Biochemist: The target is a RelE/StbE family addiction module toxin from Parabacteroides.

Target sequence: MEYIVKWMPIAQLDLEDIYQFYLSKSEQVANDIWNRLLESADPLKIFAYAGPVEPLLANREKEYHSLVVEKHFKLIYYIEGNNVRITAVWDIRRDPEYLKYSIK

Starting minibinder: SLSPAALNAADKLIDLLRKAGLPDDAEELREFVRLVQAGKLNRAEKRRRVRRVAEMQLEAIEILDDRGIPFDFEEASSAIMTLTEAILA

Folding the sequences together gives this model.
């Protein structure tokens, strides 16, 4: 049984922001990070619980999980039925209050 | 200006927000759509508010999921993609 991975619109906006940041430096780097971020979600189709519970969101009603990608990005997601819903791509170097504010 | 398909998508999102018990957010979205139709917003303002709408939808979906209230997830996902694409076109 495979999970259906959905990139929520808010997470798609995060990807676009990251892409634009790196595009200002190098189109090749921007394309590489874009592809790696997208591809990092593929294992969740089988191993939805591969990412541990995200400590910064542990007190929320939803059980949020995270996967580290490219050393300093996290995919933030929760599981509902057979769906993996990716809600954020978070840069660990940013103030964690931004993550807490953008996810209820 | 926004196509009929985009306006229908906005209506579906407004209905989702009301169903989730977020009538203030629903009114905020309705006003945003009105301002876009009136040509009153520049691109930066539209992009900022599109992110706000995406936040509203996520919250609404989480509330409906938590309360076990049925809704059409694929319809909600399609609606926000349609509306966002139209506003930022």
């Amino acid at each position: 049984m495979e999970y259906i991975v959905k990139w929520m619109p808010i997470a798609q906006l995060d990807l676009e922001d990251i892409y634009q940041f790196y595009l200002s430096k190098s189109e090749q780097v921007a394309n590489d990070i874009w592809n790696r971020l997208l591809e990092s979600a593929d294992p969740l189709k089988i191993f939805a619980y591969a990412g541990p519970v995200e400590p910064l969101l542990a007190n929320r009603e939803k059980e949020y999980h995270s996967l580290v990608v490219e050393k300093h990005f996290k995919l933030i997601y929760y599981i509902e039925g057979n769906n993996v819903r990716i809600t954020a791509v978070w840069d660990i170097r940013r103030d964690p209050e931004y993550l807490k504010y953008s996810i209820k | 200006s926004l196509s009929p398909a985009a306006l229908n998508a906005a209506d579906k999102l407004i209905d989702l927000l009301r169903k989730a018990g977020l009538p203030d957010d629903a009114e905020e979205l309705r006003e945003f759509v009105r301002l876009v139709q009136a040509g009153k917003l520049n691109r930066a303002e539209k992009r900022r508010r599109v992110r706000r709408v995406a936040e509203m939808q996520l919250e609404a979906i989480e509330i409906l999921d938590d309360r076990g209230i049925p809704f059409d997830f694929e319809e909600a996902s399609s609606a926000i993609m349609t509306l966002t694409e139209a506003i930022l076109a």

Structural biologist: Every structure here is modeled, and every verdict on binding is a prediction from those models rather than a measurement.

Biochemist: What does Phe73→Arg do, in the binder's fourth helix?

Structural biologist: It underperforms badly in silico. Phe73 rests against the target's Lys6, Met8 and Arg85, whereas the arginine variant cannot be placed reliably. Putting a positive charge in place of a nonpolar ring, beside two basic residues, is a likely cause.

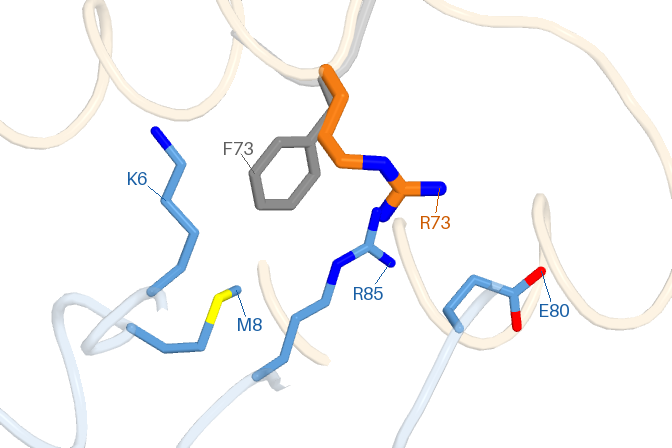
Phe73→Arg laid onto the earlier pose, with the old side chain gray, the new one orange, and target Lys6, Met8, Glu80 and Arg85 blue. Here and below, any dashes link polar atoms that lie close in one sampled model; a bond that most other predictions lack is treated as absent in the text.

Biochemist: And Ile80→Phe, in the same helix of the starting design?

Structural biologist: The calculation strongly favors it, so it becomes the template for further swaps. Isoleucine touches target Pro9, and the larger ring reaches Leu13 too, probably covering this nonpolar patch better. The binder also shifts: its Ala54, Gln57 and Leu58 gain packing, while its Glu62 loses a hydrogen bond to target Tyr64.

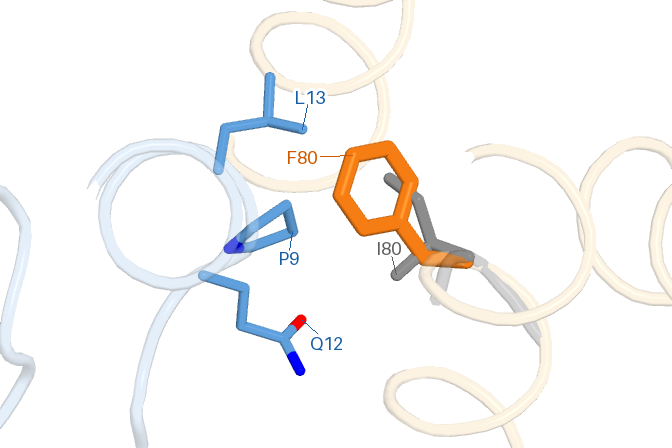
Ile80→Phe near target Pro9, Gln12 and Leu13, with the old binder laid onto the new pose.

Biochemist: What about a different ring there, Phe80→His?

Structural biologist: It is predicted to be tolerated, with no real change, and the template keeps phenylalanine. Histidine still lies against target Pro9 and Leu13 and adds a hydrogen bond to Gln12. That bond may only repay the cost of burying a more polar ring.

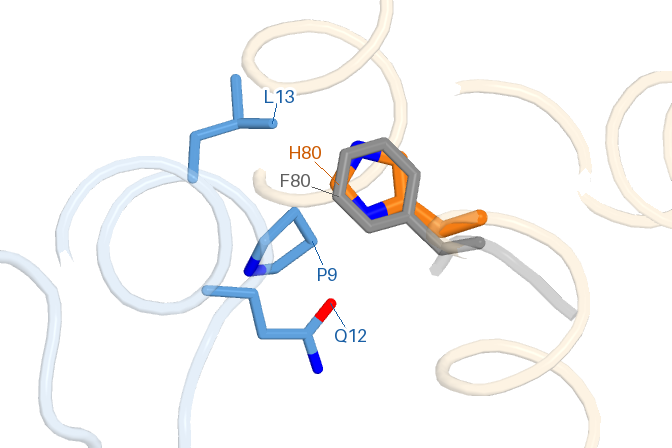
Phe80→His with target Pro9, Gln12 and Leu13.

Biochemist: How does Phe73→Val fare?

Structural biologist: This variant is a far poorer predicted binder. The template's ring leans on target Lys6, while valine meets Met8 instead. The pose moves, and binder Val50 and Ala54 lose packing on the target's Pro9 and Leu13 patch. Being nonpolar is apparently not enough here without the ring's size or shape.

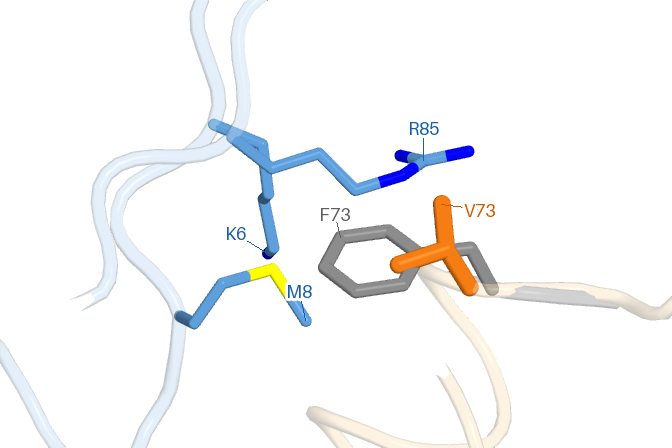
Phe73→Val near target Lys6, Met8 and Arg85, with the old binder laid onto the new pose.

Biochemist: Over in the third helix, what comes of Arg51→Phe?

Structural biologist: The swap is predicted to be severely damaging. Arginine lies along target Leu13 and forms a salt bridge with Asp14, but with phenylalanine no trustworthy arrangement emerges. A ring could offer nonpolar contact, so the missing charge pair is the likelier problem.

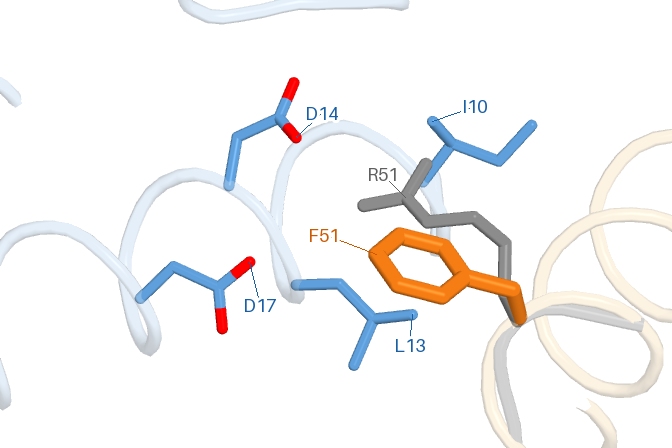
Arg51→Phe laid onto the earlier pose, with target Ile10, Leu13, Asp14 and Asp17.

Biochemist: And Asp66→His, farther along that helix?

Structural biologist: It is heavily disfavored by the calculation. Aspartate pairs with target Arg85, despite sitting near the like-charged Glu80. Histidine gives up that salt bridge and merely grazes Glu80, and binder Leu58 comes off target Ile10. The bridge seems to outweigh the repulsion.

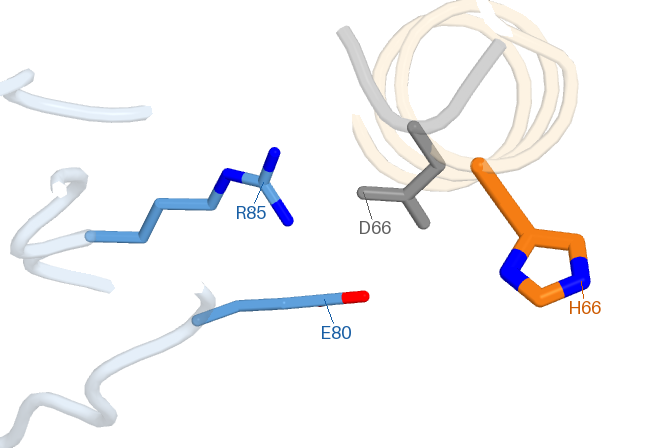
Asp66→His with target Glu80 and Arg85.

Biochemist: What if the swap is Asp66→Gln?

Structural biologist: That also underperforms by a wide margin in silico. Glutamine finds no lasting partner, and binder Leu58 again leaves target Ile10. Both replacements lack the negative charge, which suggests that pairing with target Arg85 is this position's job.

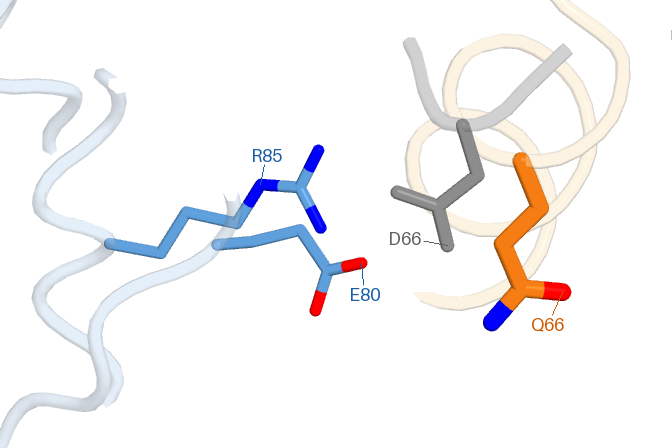
Asp66→Gln with target Glu80 and Arg85.

Biochemist: How about Ser77→Ala, in the fourth helix?

Structural biologist: It gives a poorer predicted binder. Serine hydrogen-bonds to target Gln12, which alanine, having no hydroxyl, only brushes. The lost bond plausibly explains the drop, although binder Leu58 also loses its contact with target Ile10.

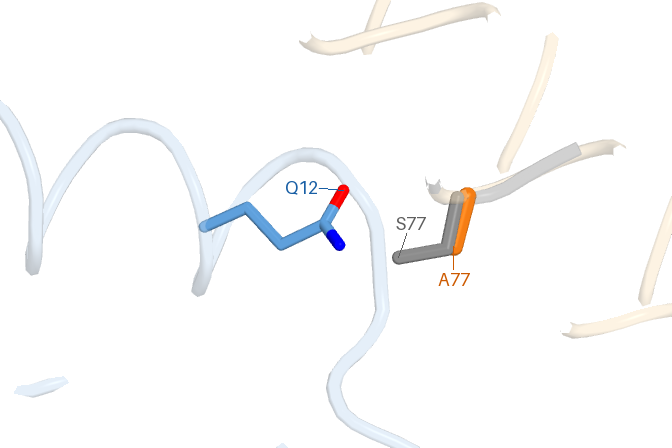
Ser77→Ala with target Gln12.

Biochemist: What happens with Glu62→Asp, in the third helix?

Structural biologist: The calculation strongly disfavors it. In the template, glutamate hydrogen-bonds to target Tyr78 and rests against target Arg85. The aspartate variant has no dependable pose to inspect, but since it keeps the charge and is a carbon shorter, reach probably matters.

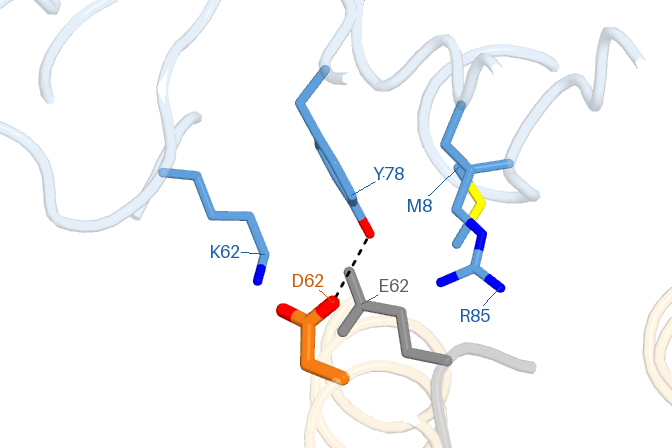
Glu62→Asp with target Met8, Lys62, Tyr78 and Arg85.

Biochemist: And Glu85→Arg, in the binder's fourth helix?

Structural biologist: That is predicted to be advantageous, and it joins Phe80 in the template. The old glutamate sits near target Glu16, a like charge. Arginine packs against Glu16 and forms a salt bridge, presumably turning repulsion into attraction. Elsewhere, binder Arg51 gains a hydrogen bond to the backbone of target Ser102, while binder Ala54 and Phe80 slip off target Leu13.

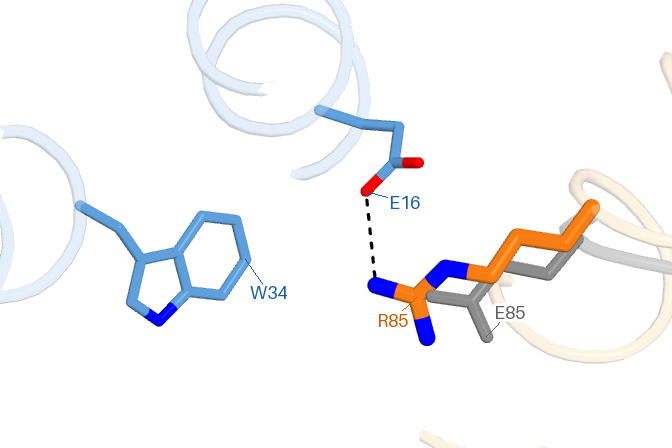
Glu85→Arg with target Glu16 and Trp34.

Biochemist: What does Arg85→Leu do at that same binder position?

Structural biologist: It underperforms the new template in silico. Leucine still touches target Glu16 but cannot form the salt bridge. This suggests that arginine's positive charge contributes something beyond removing an acid.

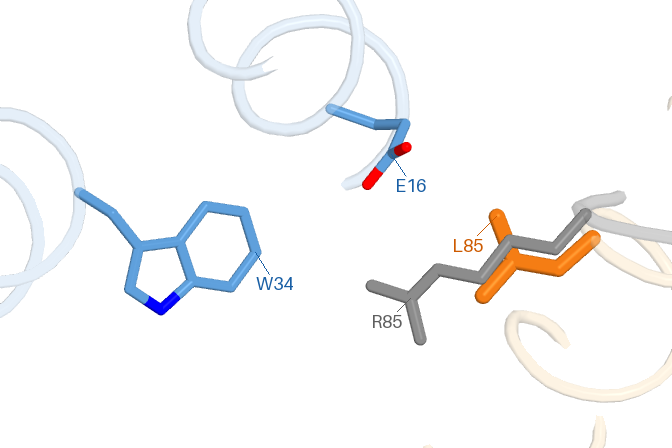
Arg85→Leu with target Glu16 and Trp34.

Biochemist: How does Leu58→Thr do, in the third helix?

Structural biologist: This variant outperforms the template in silico and takes its place. Leucine contacts target Met8, Pro9, Ile10 and Thr87. Threonine keeps only Met8 and Ile10 but hydrogen-bonds to the Ile10 backbone, which may more than repay the lost packing. Binder Glu62 also gains contact with target Arg85, while binder Arg51 loses its bond to target Ser102.

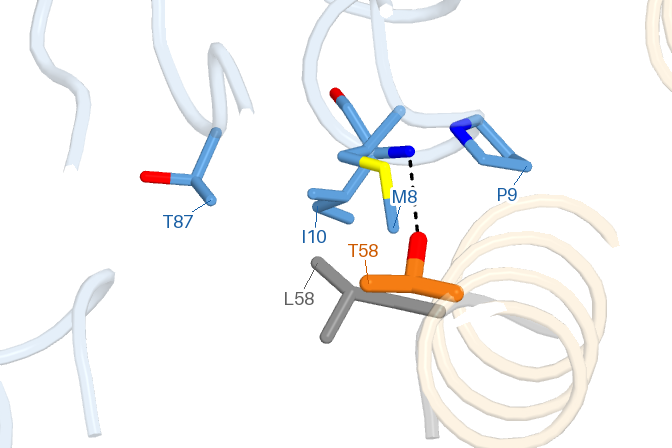
Leu58→Thr with target Met8, Pro9, Ile10 and Thr87.

Biochemist: And Thr84→Ala, in the fourth helix?

Structural biologist: The calculation is indifferent, so threonine stays. It only skims target Leu13, and alanine makes no consistent contact, so there seems to be little to lose. Binder Phe80 regains its contact with Leu13, to no evident benefit.

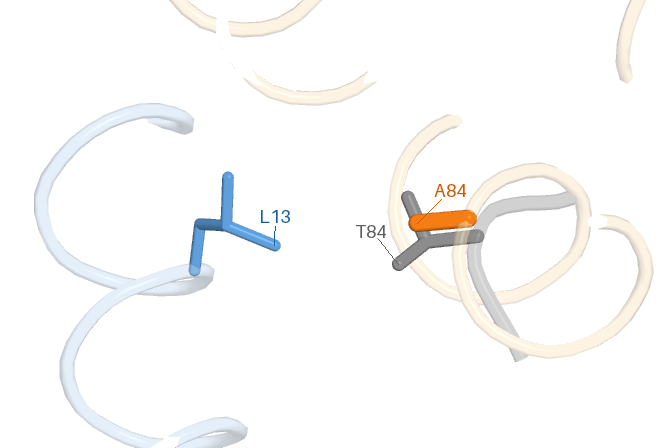
Thr84→Ala with target Leu13.

Biochemist: What about Ala54→Val, in the third helix?

Structural biologist: It is predicted to be very damaging. Valine sits on target Pro9 and Ile10 just as alanine does, but its neighbors suffer. Binder Arg47 loses its salt bridge to target Asp17, and binder Val50 and Arg51 come off target Leu13 and Ile10, respectively. The extra bulk may wedge this stretch of helix away.

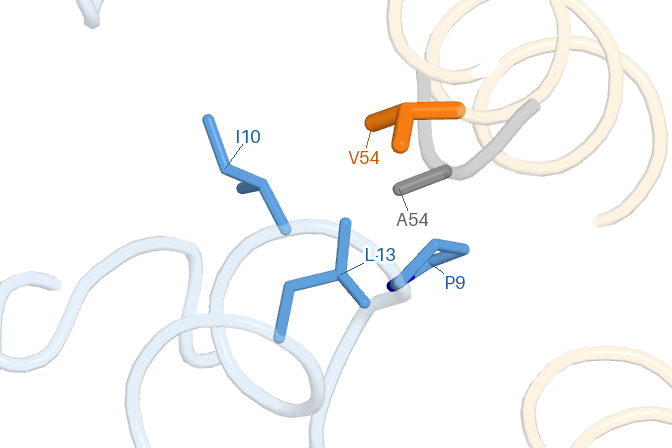
Ala54→Val with target Pro9, Ile10 and Leu13.

Biochemist: Back in the fourth helix, how does Ser77→Thr compare?

Structural biologist: Predicted binding is about the same, and the template keeps serine. Threonine trades the hydrogen bond to target Gln12 for packing against Pro9 and Gln12. That packing may compensate in a way alanine cannot.

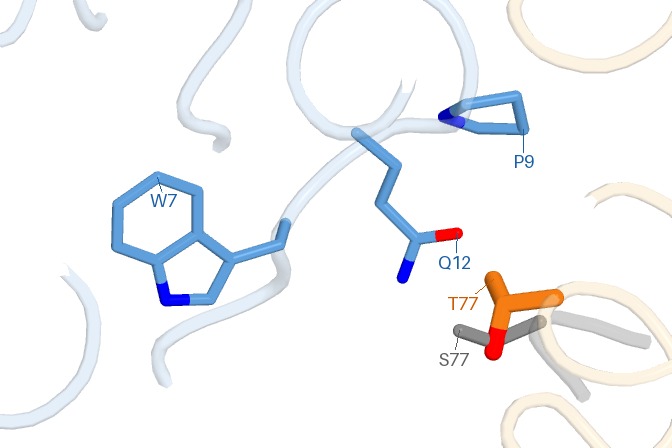
Ser77→Thr with target Trp7, Pro9 and Gln12.

Biochemist: And Glu55→Asp, in the third helix?

Structural biologist: It is predicted to be tolerated, with no gain, so it is not carried forward. Either acid makes only glancing contact with target Ile10, which may be why length matters little here. Binder Thr58 loses its packing on Ile10 at no apparent cost.

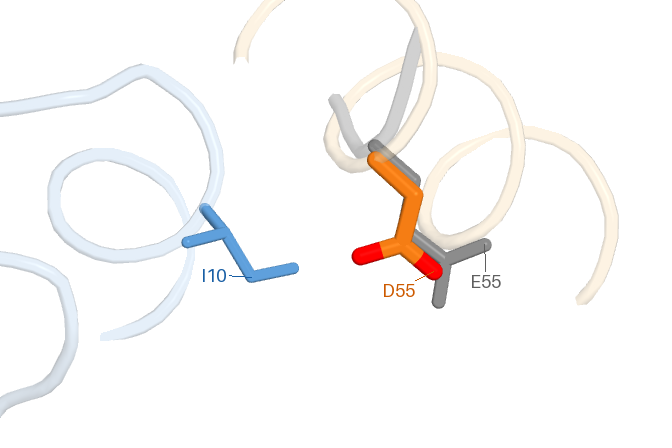
Glu55→Asp with target Ile10.

Biochemist: What is the verdict on Ala54→Ile?

Structural biologist: It makes a much poorer predicted binder. Isoleucine touches target Ile10 and Leu13 rather than Pro9 and Ile10, and binder Arg47, Val50 and Arg51 lose the same contacts as with valine. In both variants, binder Phe80 and Met81 gain packing on target Leu13 without rescuing the result. The site appears too tight for a branched side chain.

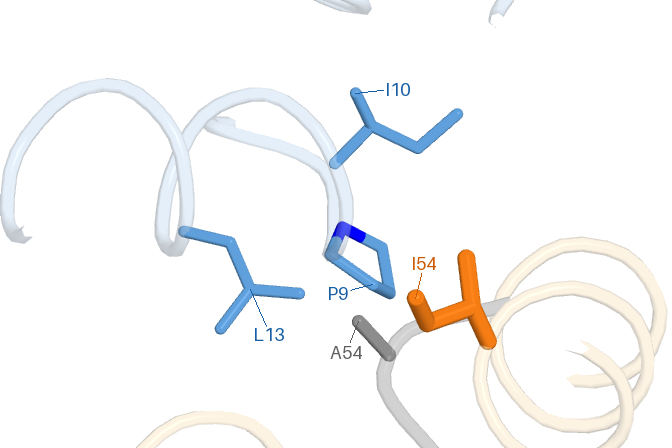
Ala54→Ile with target Pro9, Ile10 and Leu13.

Biochemist: How does Glu62→Tyr fare?

Structural biologist: It is sharply disfavored by the calculation. Tyrosine settles against target Lys62, giving up glutamate's hydrogen bond to target Tyr78 and its contact with target Arg85. Binder Asp66 loses its salt bridge to that arginine too. Taken with the aspartate result, this points to a need for both glutamate's length and its acidic tip.

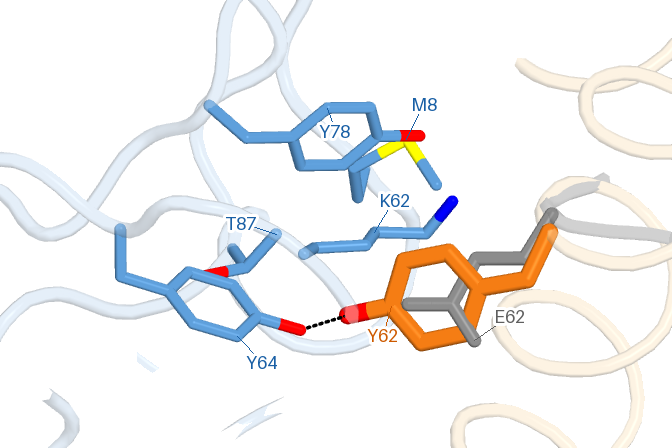
Glu62→Tyr near target Met8, Lys62, Tyr64, Tyr78 and Thr87, with the old binder laid onto the new pose.

Biochemist: Which design comes out best overall?

Structural biologist: The template carrying Ile80→Phe, Glu85→Arg and Leu58→Thr. It is a far better predicted binder than the start, and its interface is modeled with confidence.

Final sequence: SLSPAALNAADKLIDLLRKAGLPDDAEELREFVRLVQAGKLNRAEKRRRVRRVAEMQTEAIEILDDRGIPFDFEEASSAFMTLTRAILA

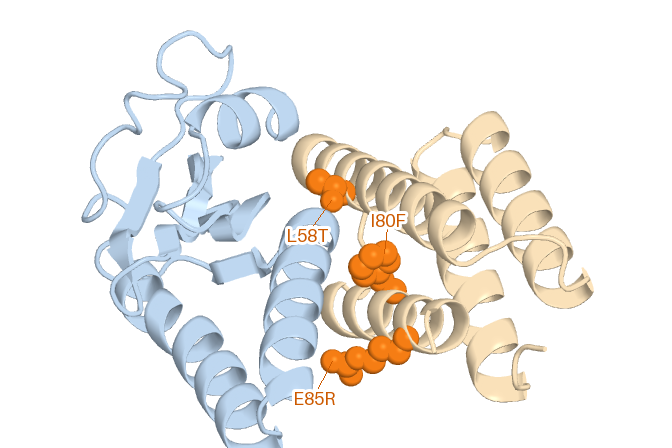
The whole final complex, with the target pale blue, the binder pale orange, and the side chains that differ from the start as orange spheres.

Biochemist: So what does this target want from a binder?

Structural biologist: The predictions favor two helices fitted closely over the target's nonpolar Met8, Pro9, Ile10 and Leu13. On the binder, that means a small alanine at 54, a threonine at 58 that reaches the target backbone, and a ring at 80, either phenylalanine or histidine. Phenylalanine is preferred at 73, against target Lys6, and serine or threonine at 77, beside target Gln12.

Around that patch, they favor complementary charges. Binder Arg47, Arg51 and Arg85 meet target Asp17, Asp14 and Glu16, respectively. Binder Asp65 and Asp66 pair with target Arg85, and binder Glu62 reaches target Tyr78. The roles of Arg47 and Asp65 rest on modeled contacts alone, since no variant changes them.

Binder positions 55 and 84 accept the modest swaps tried. The changes to avoid, by these predictions, are branched bulk at 54, arginine or valine at 73, alanine at 77, aspartate or tyrosine at 62, and losing the salt bridges at 51, 66 or 85.